Biochemist: What surface does this nanobody cover on its target, a MarR-type helix-turn-helix protein from Halolactibacillus?

Target sequence: MVLYGHQVGQLSRTFKKVLNEQLQDSHLYAAQWGLVMFLYTEGPHTQKAIADYLKVEAPTLTRMVNRLNQEGWIQKEEGLDRRKRIIGLTDEAKEHYQAWKEISDKIEKKAIKGIAEEELAVFRQVAEKMIVNLDGDKRYGF

Starting nanobody: QVQLVESGGGLVQPGRSLRLSCAASGYSISKRPSAWYRQAPGKQRELVASIGGRGSTKYADSVKGRFTISRDNGKNTVYLQMNSLKPEDTAVYYCNVRLRKYWGQGTQVTVSS

Predicted structure:
């Protein structure tokens, strides 16, 4: 049986390794890029919403948030509902976002070099279906 | 228009020190990462040191404990203090901002006995 989870894990780690090498002078880690991109495109969100989007557990998200805050990339937003911890990008992060995106885009272009668009489209569809299958089946999580 | 002007390079004996400066104009280095790279003849340009917007620093293993990156926001200038210089530190040193988008023209450092 093919172990797609292991193969996807290897692909993910390969992307992160290459991205980390290109980000070492930016003081942002590849693992944090998804969070930054989400906040840039979707605006400020609660930690719970961010964790749900990233598919990470609360302790993992807390460590990411603390590190990003220490570097000055995110901040706690003052919202109307004080019971909710809202996080958004700082102005510094918003101004620097395009520089990170250019690096990320270059890596994506390198990764897809020589792969037909139709194959890439199938890959995206299959990946989304696998996520839906795993999210909708609670039998594995008790 | 972004300009980066490096200065402070020169010819020195092993064990000596140099301080490189990178004065920026058209771009504020305050609250943003800056970096020093170097390139020896026949080799690829490599990261030497970087400083984050809030002052965190990173160094290449080959220079840890000998080199110190710093920043003066008031002068819009990034520095590289290079102590205990070795012949293998010989290179053109480049200042860089915005993730390798803007580069200075470089300053030569030569360490020779």
């Amino acid at each position: 049986m093919v172990l797609y989870g292991h193969q996807v894990g290897q692909l993910s780690r390969t992307f992160k390794k290459v991205l980390n090498e290109q980000l070492q002078d930016s003081h942002l880690y590849a693992a944090q890029w998804g969070l930054v991109m989400f906040l840039y495109t979707e605006g400020p969100h609660t930690q719970k919403a961010i964790a749900d989007y990233l598919k990470v557990e609360a302790p993992t998200l807390t460590r990411m948030v603390n590190r990003l805050n220490q570097e000055g990339w995110i901040q706690k937003e003052e919202g109307l509902d004080r019971r909710k911890r809202i996080i958004g990008l700082t102005d510094e992060a918003k101004e620097h976002y395009q520089a990170w995106k250019e690096i990320s885009d270059k890596i994506e272009k390198k990764a897809i070099k020589g792969i037909a668009e139709e194959e890439l489209a199938v890959f995206r569809q299959v990946a989304e279906k696998m996520i839906v299958n795993l999210d909708g089946d609670k039998r594995y999580g008790f | 228009q972004v300009q980066l002007v490096e200065s402070g390079g020169g010819l020195v004996q092993p064990g000596r020190s140099l301080r490189l400066s990178c004065a920026a104009s058209g771009y504020s280095i305050s609250k943003r990462p800056s970096a020093w790279y170097r390139q020896a003849p026949g080799k690829q340009r490599e990261l030497v040191a970087s400083i984050g917007g809030r002052g965190s620093t990173k160094y290449a293993d080959s220079v840890k404990g000998r080199f110190t990156i710093s920043r003066d926001n008031g002068k819009n200038t990034v520095y590289l203090q290079m102590n205990s210089l070795k012949p293998e530190d010989t290179a053109v040193y480049y200042c860089n901002v915005r993730l390798r988008k803007y580069w200075g023209q470089g300053t030569q450092v030569t360490v020779s006995s």

Structural biologist: A patch of helices and loops, including target residues Gln22 to His27, Glu71 to Trp73, and a helix bearing Glu92, Glu95 and His96. All structures and binding effects here are computed by a model rather than measured. Nanobody numbering is sequential, and each step's mutations are made on the parent, the best design so far.

Biochemist: Binder Lys101, in CDR3, has no steady target contact. Could p.Lys101Arg cost the binder some grip?

Structural biologist: No, the predicted grip stays about the same. Arginine finds no lasting partner either, and the starting design remains the parent.

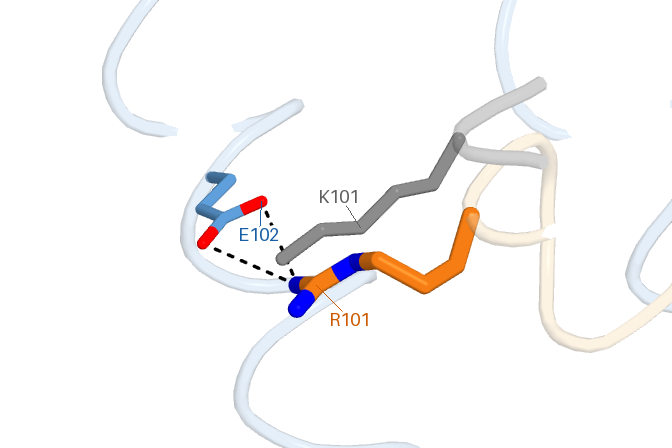
The p.Lys101Arg site near target Glu102, with the old side chain gray, the new one orange and target residues blue. These views use one predicted model apiece and draw its polar contacts as dashes; the text follows the consensus of the predictions, so the two can differ.

Biochemist: Binder Gly53, in CDR2, also lacks a steady contact. Would p.Gly53Pro be a gain or a loss?

Structural biologist: Neither, by prediction. Proline rests against target Glu71 and Trp73, but contacts elsewhere are both made and broken, perhaps cancelling out. The parent stays.

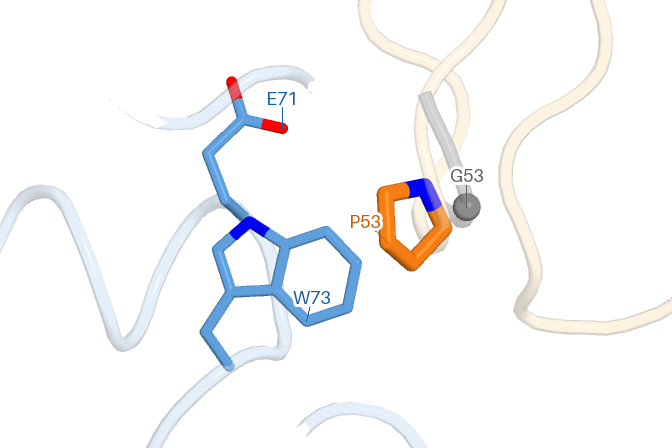
The p.Gly53Pro site with target Glu71 and Trp73.

Biochemist: Binder Arg98, in CDR3, only grazes target His96, Gln98 and Ala99. Is p.Gly53Pro + p.Arg98Leu harmful or helpful?

Structural biologist: Helpful in the model, so both mutations enter the parent. Pro53 again meets target Glu71 and Trp73, while Leu98 packs against target His96, as binder Arg32 and Pro33 now do. Since proline alone is neutral, leucine appears to make the difference, at least alongside it. A nonpolar side chain may suit the histidine ring better than a long, charged one.

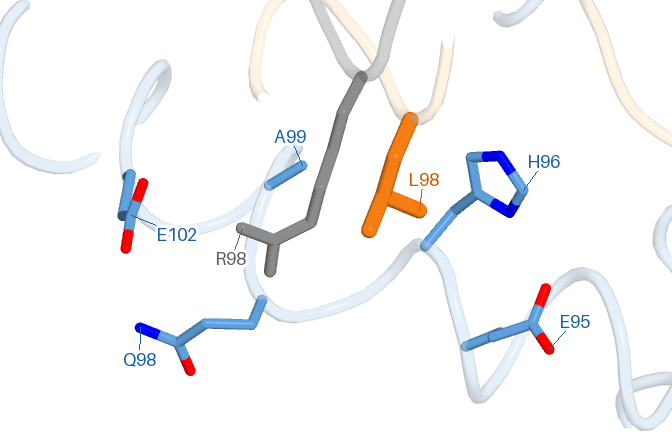
The p.Arg98Leu site with target Glu95, His96, Gln98, Ala99 and Glu102.

Biochemist: Binder Leu99, in CDR3, lies against target Asp25, Ser26, Ala99 and Trp100. Is p.Leu99Ala beneficial, detrimental or neutral?

Structural biologist: Beneficial, the model predicts, and it is carried forward. Alanine only brushes those residues, but binder Pro33 now reaches target Ser26, and binder Arg100 gains a hydrogen bond to target Gln22. Binder Lys58 loses its bond to the target's Gln24 backbone. Less bulk may let the neighbours settle closer.

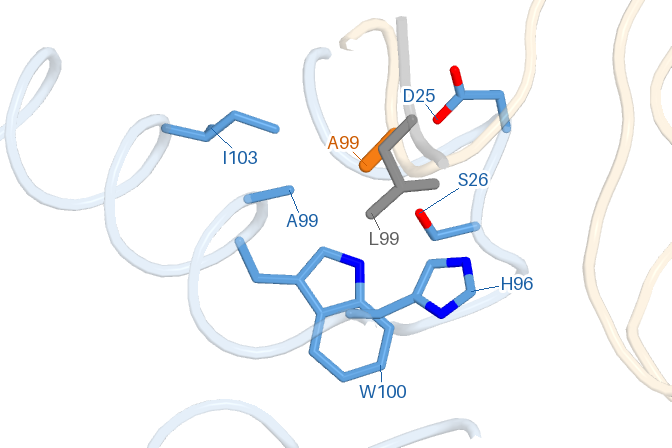
The p.Leu99Ala site with target Asp25, Ser26, His96, Ala99, Trp100 and Ile103.

Biochemist: Binder Pro33, in CDR1, touches target Ser26, Trp73 and His96, and Lys58, in CDR2, leans on target His27. Which binds more strongly, p.Pro33Asn + p.Lys58Leu or the parent?

Structural biologist: The parent, by a wide predicted margin. The model cannot place the variant with confidence, so there are no contacts to interpret, and this step cannot separate the two mutations.

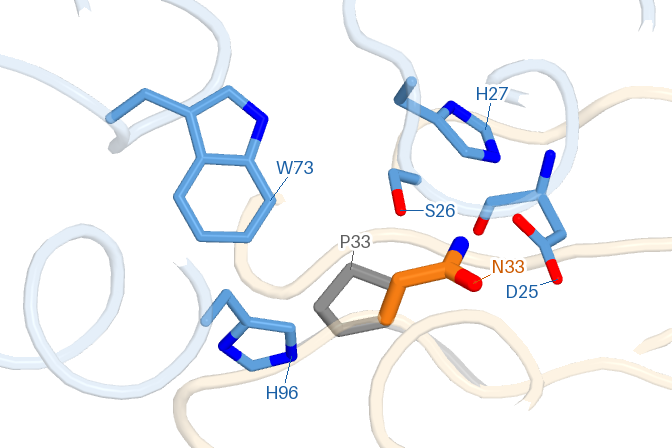
The p.Pro33Asn site, with the variant laid onto the parent's pose, near target Ser26, Trp73 and His96.

Biochemist: Could p.Lys58Leu alone, replacing that lysine against target His27, weaken the hold?

Structural biologist: Yes, the predicted hold loosens sharply, again with no reliable pose. Lysine's reach or charge may matter at this polar patch. This mutation suffices for a large loss, so the effect of Asn33 remains unknown.

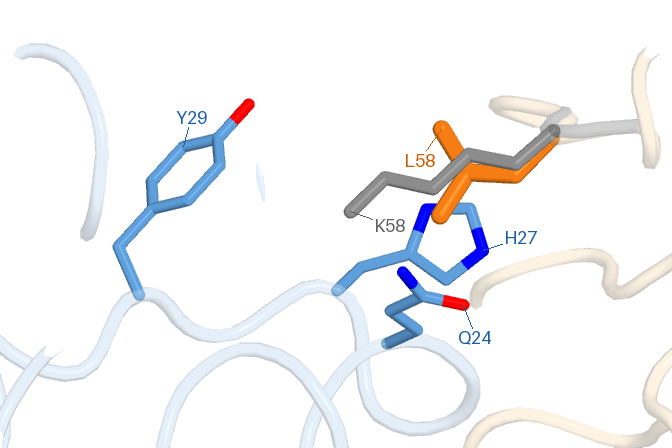
The p.Lys58Leu site, with the variant laid onto the parent's pose, near target Gln24, His27 and Tyr29.

Biochemist: Binder Pro53 sits against target Glu71 and Trp73. Would p.Pro53Thr be a gain or a loss?

Structural biologist: A predicted loss, so proline stays. Threonine keeps both contacts and adds a hydrogen bond to the target's Glu71 backbone. However, binder Gly52 loses its backbone bond to target His27, and binder Pro33 leaves target His96. A branched side chain may nudge the loop out of place.

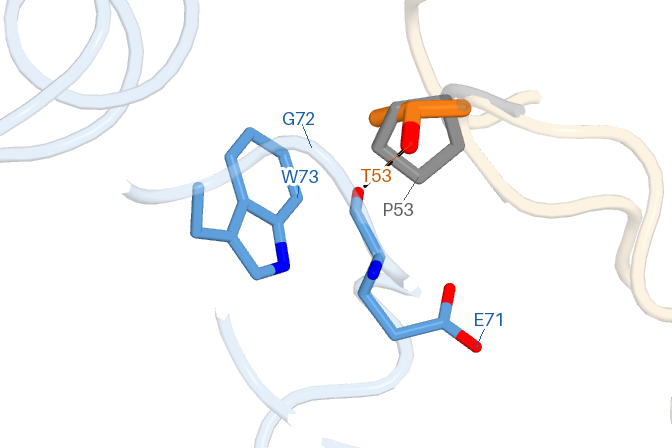
The p.Pro53Thr site with target Glu71, Gly72 and Trp73.

Biochemist: In CDR2, the binder's Gly52 backbone hydrogen-bonds to target His27, and Ser56 bonds to target His27 and Glu71. Is p.Gly52Gln + p.Ser56Thr harmful or helpful?

Structural biologist: Very harmful, by prediction, and no dependable pose emerges. Both mutations add bulk where the loop approaches the target, so crowding is plausible, but neither can be singled out.

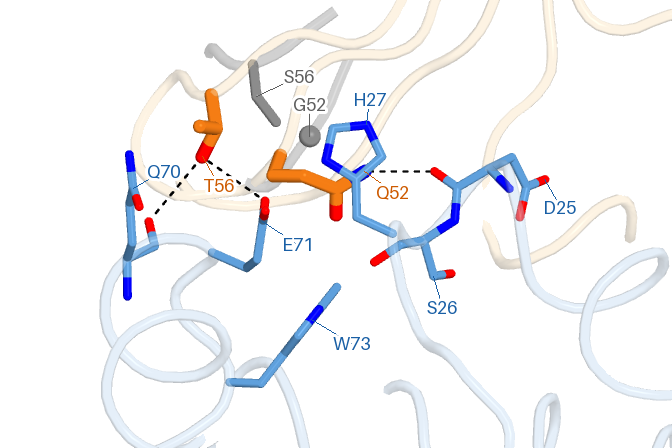
The p.Gly52Gln + p.Ser56Thr sites with target Ser26, His27, Glu71 and Trp73.

Biochemist: Binder Pro33 contacts target Ser26, Trp73 and His96, while Leu98 only skims target Glu95, His96 and Ala99 in this parent. Which label fits p.Pro33Ser + p.Leu98Ile: beneficial, detrimental or neutral?

Structural biologist: Strongly detrimental in the model. Ser33 keeps target Trp73 and hydrogen-bonds to His96, but no longer packs on Ser26 or His96. Ile98 does pack against that histidine. Losing proline's rigid ring could be costly, as could isoleucine's branching near the backbone; the pair leaves this unresolved.

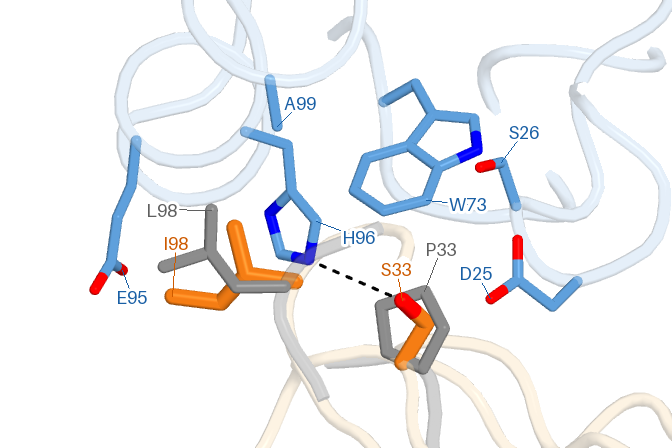
The p.Pro33Ser + p.Leu98Ile sites with target Ser26, Trp73, Glu95, His96 and Ala99.

Biochemist: Binder Arg54, in CDR2, lies along target Glu71 and Gly72. How does p.Arg54Ser rank against the parent?

Structural biologist: The variant is predicted to bind more strongly and becomes the parent. Ser54 packs against target Glu71 and forms several hydrogen bonds with it, including one between the backbones. A small polar residue probably permits a closer approach. Arginine, despite its opposite charge, makes no salt bridge there, so there is none to lose.

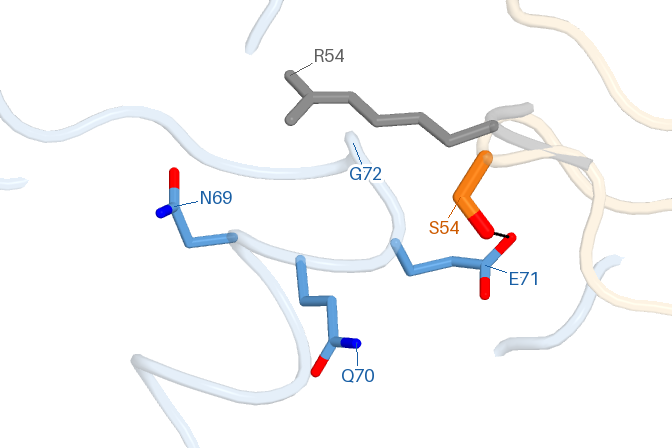
The p.Arg54Ser site with target Asn69, Gln70, Glu71 and Gly72.

Biochemist: Binder Gly52 now makes only glancing contact with target His27 and Glu71. Could p.Gly52Met cost some grip?

Structural biologist: Yes, the computed grip is far weaker, and the pose becomes uncertain. There may be no room for a side chain, or the loop may need a backbone shape that glycine adopts most easily. Glycine stays.

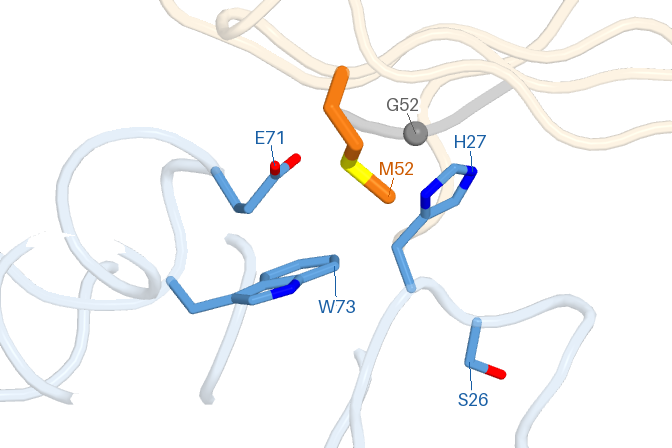
The p.Gly52Met site with target Ser26, His27, Glu71 and Trp73.

Biochemist: Binder Leu98 rests on target His96 in the current parent. Would p.Leu98Asp be a gain or a loss?

Structural biologist: A large predicted loss. Aspartate still touches the histidine and even hydrogen-bonds to it, but binder Arg32 stops packing against target Glu92, and binder Ser54 loses its backbone-to-backbone bond with target Glu71. A negative charge is probably unwelcome near target Glu95, and carboxylates are costly to shield from water.

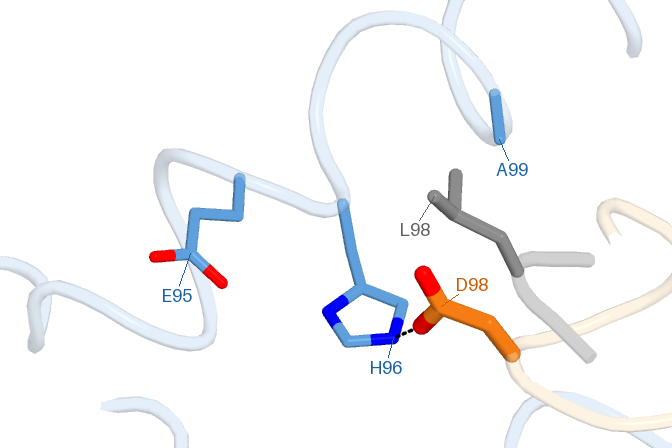
The p.Leu98Asp site with target Glu95, His96 and Ala99.

Biochemist: Binder Gly52 grazes target His27 and Glu71, and Thr57, also in CDR2, just brushes that histidine. Is p.Gly52Leu + p.Thr57Leu harmful or helpful?

Structural biologist: Markedly harmful in the prediction, with no trustworthy pose. That fits the other replacements of Gly52, although only methionine isolates that position. Leu57 cannot be judged separately.

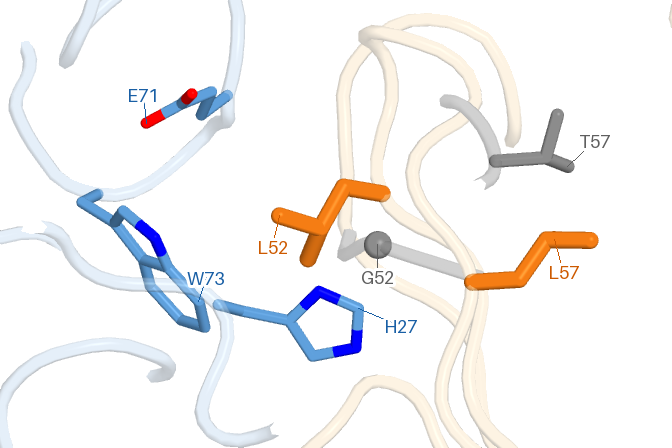
The p.Gly52Leu + p.Thr57Leu sites with target His27, Glu71 and Trp73.

Biochemist: Binder Tyr27, in CDR1, hydrogen-bonds to target His96. Would you call p.Tyr27Ile beneficial, detrimental or neutral?

Structural biologist: Detrimental, with a large computed drop. Isoleucine cannot make that bond and finds no steady contact. Binder Arg32 also stops packing against target Glu92 and His96, and binder Pro33 leaves target Ser26. Tyrosine may therefore help position the whole loop, and it stays.

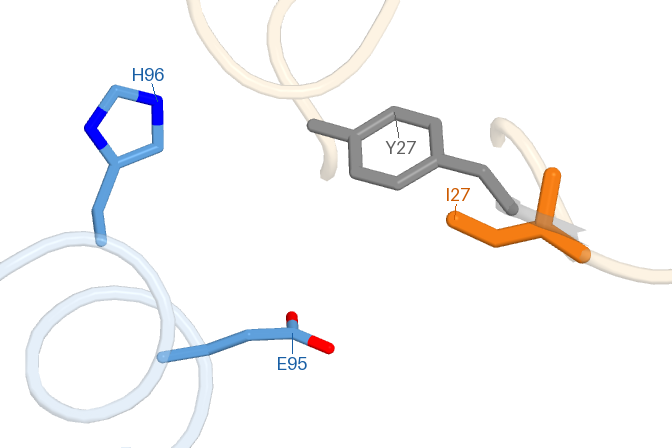
The p.Tyr27Ile site with target Glu95 and His96.

Biochemist: Binder Pro53 still nestles against target Glu71 and Trp73. Which binds more strongly, p.Pro53Leu or the parent?

Structural biologist: The parent is predicted to be far stronger. Leucine packs against target Gly72, Trp73 and Glu92, and its backbone bonds to Glu71. Yet binder Ser54 loses its backbone-to-backbone bond, while binder Arg32 and Leu47 stop packing on target Glu92 and Asp25, respectively. As with threonine, a protruding side chain seems to displace contacts that compact proline accommodates.

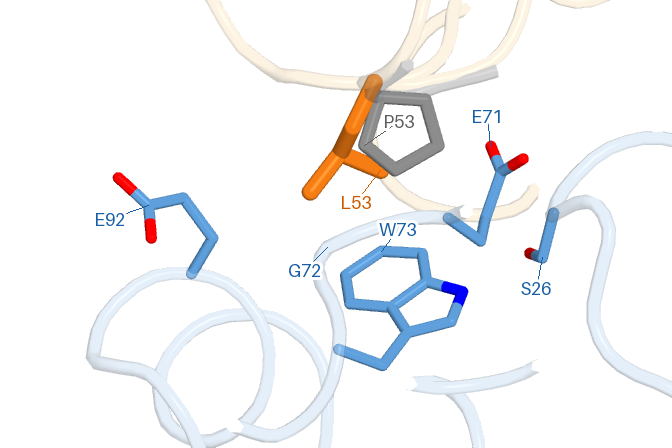
The p.Pro53Leu site with target Ser26, Glu71, Gly72, Trp73 and Glu92.

Biochemist: Which design is best overall?

Structural biologist: The one carrying p.Gly53Pro + p.Arg54Ser + p.Arg98Leu + p.Leu99Ala. Its predicted binding is far better than the starting design's, and the model is confident of its interface.

Final sequence: QVQLVESGGGLVQPGRSLRLSCAASGYSISKRPSAWYRQAPGKQRELVASIGPSGSTKYADSVKGRFTISRDNGKNTVYLQMNSLKPEDTAVYYCNVLARKYWGQGTQVTVSS

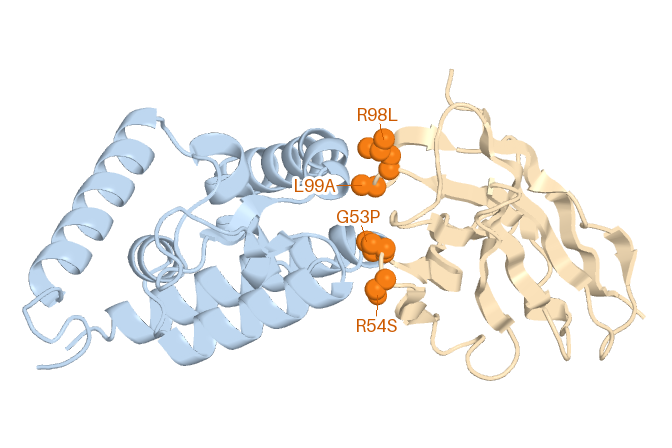
The whole final complex, with the target pale blue, the binder pale orange and the side chains that differ from the start as orange spheres.

Biochemist: What does this target want from a binder?

Structural biologist: The predictions favor a close fit with compact side chains in CDR2: glycine at 52, proline at 53 against target Glu71 and Trp73, and serine at 54 bonding to Glu71. Binder Ser50 and Ser56 hydrogen-bond to target His27, and Lys58 packs against it.

Around target His96, they favor the binder's hydrogen-bonding Tyr27, the ring of Pro33 and nonpolar Leu98, with a small alanine next door at 99. Binder Arg32 forms a salt bridge with target Glu95, framework Tyr37 and Leu47 meet target Asp25, and binder Arg100 bonds to target Gln22, though no step tests these residues.

The predictions argue against bulk at binder positions 52 and 99, threonine or leucine at 53, aspartate at 98, leucine at 58 and isoleucine at 27. They also caution against adding a hydrogen bond at the expense of the surrounding fit.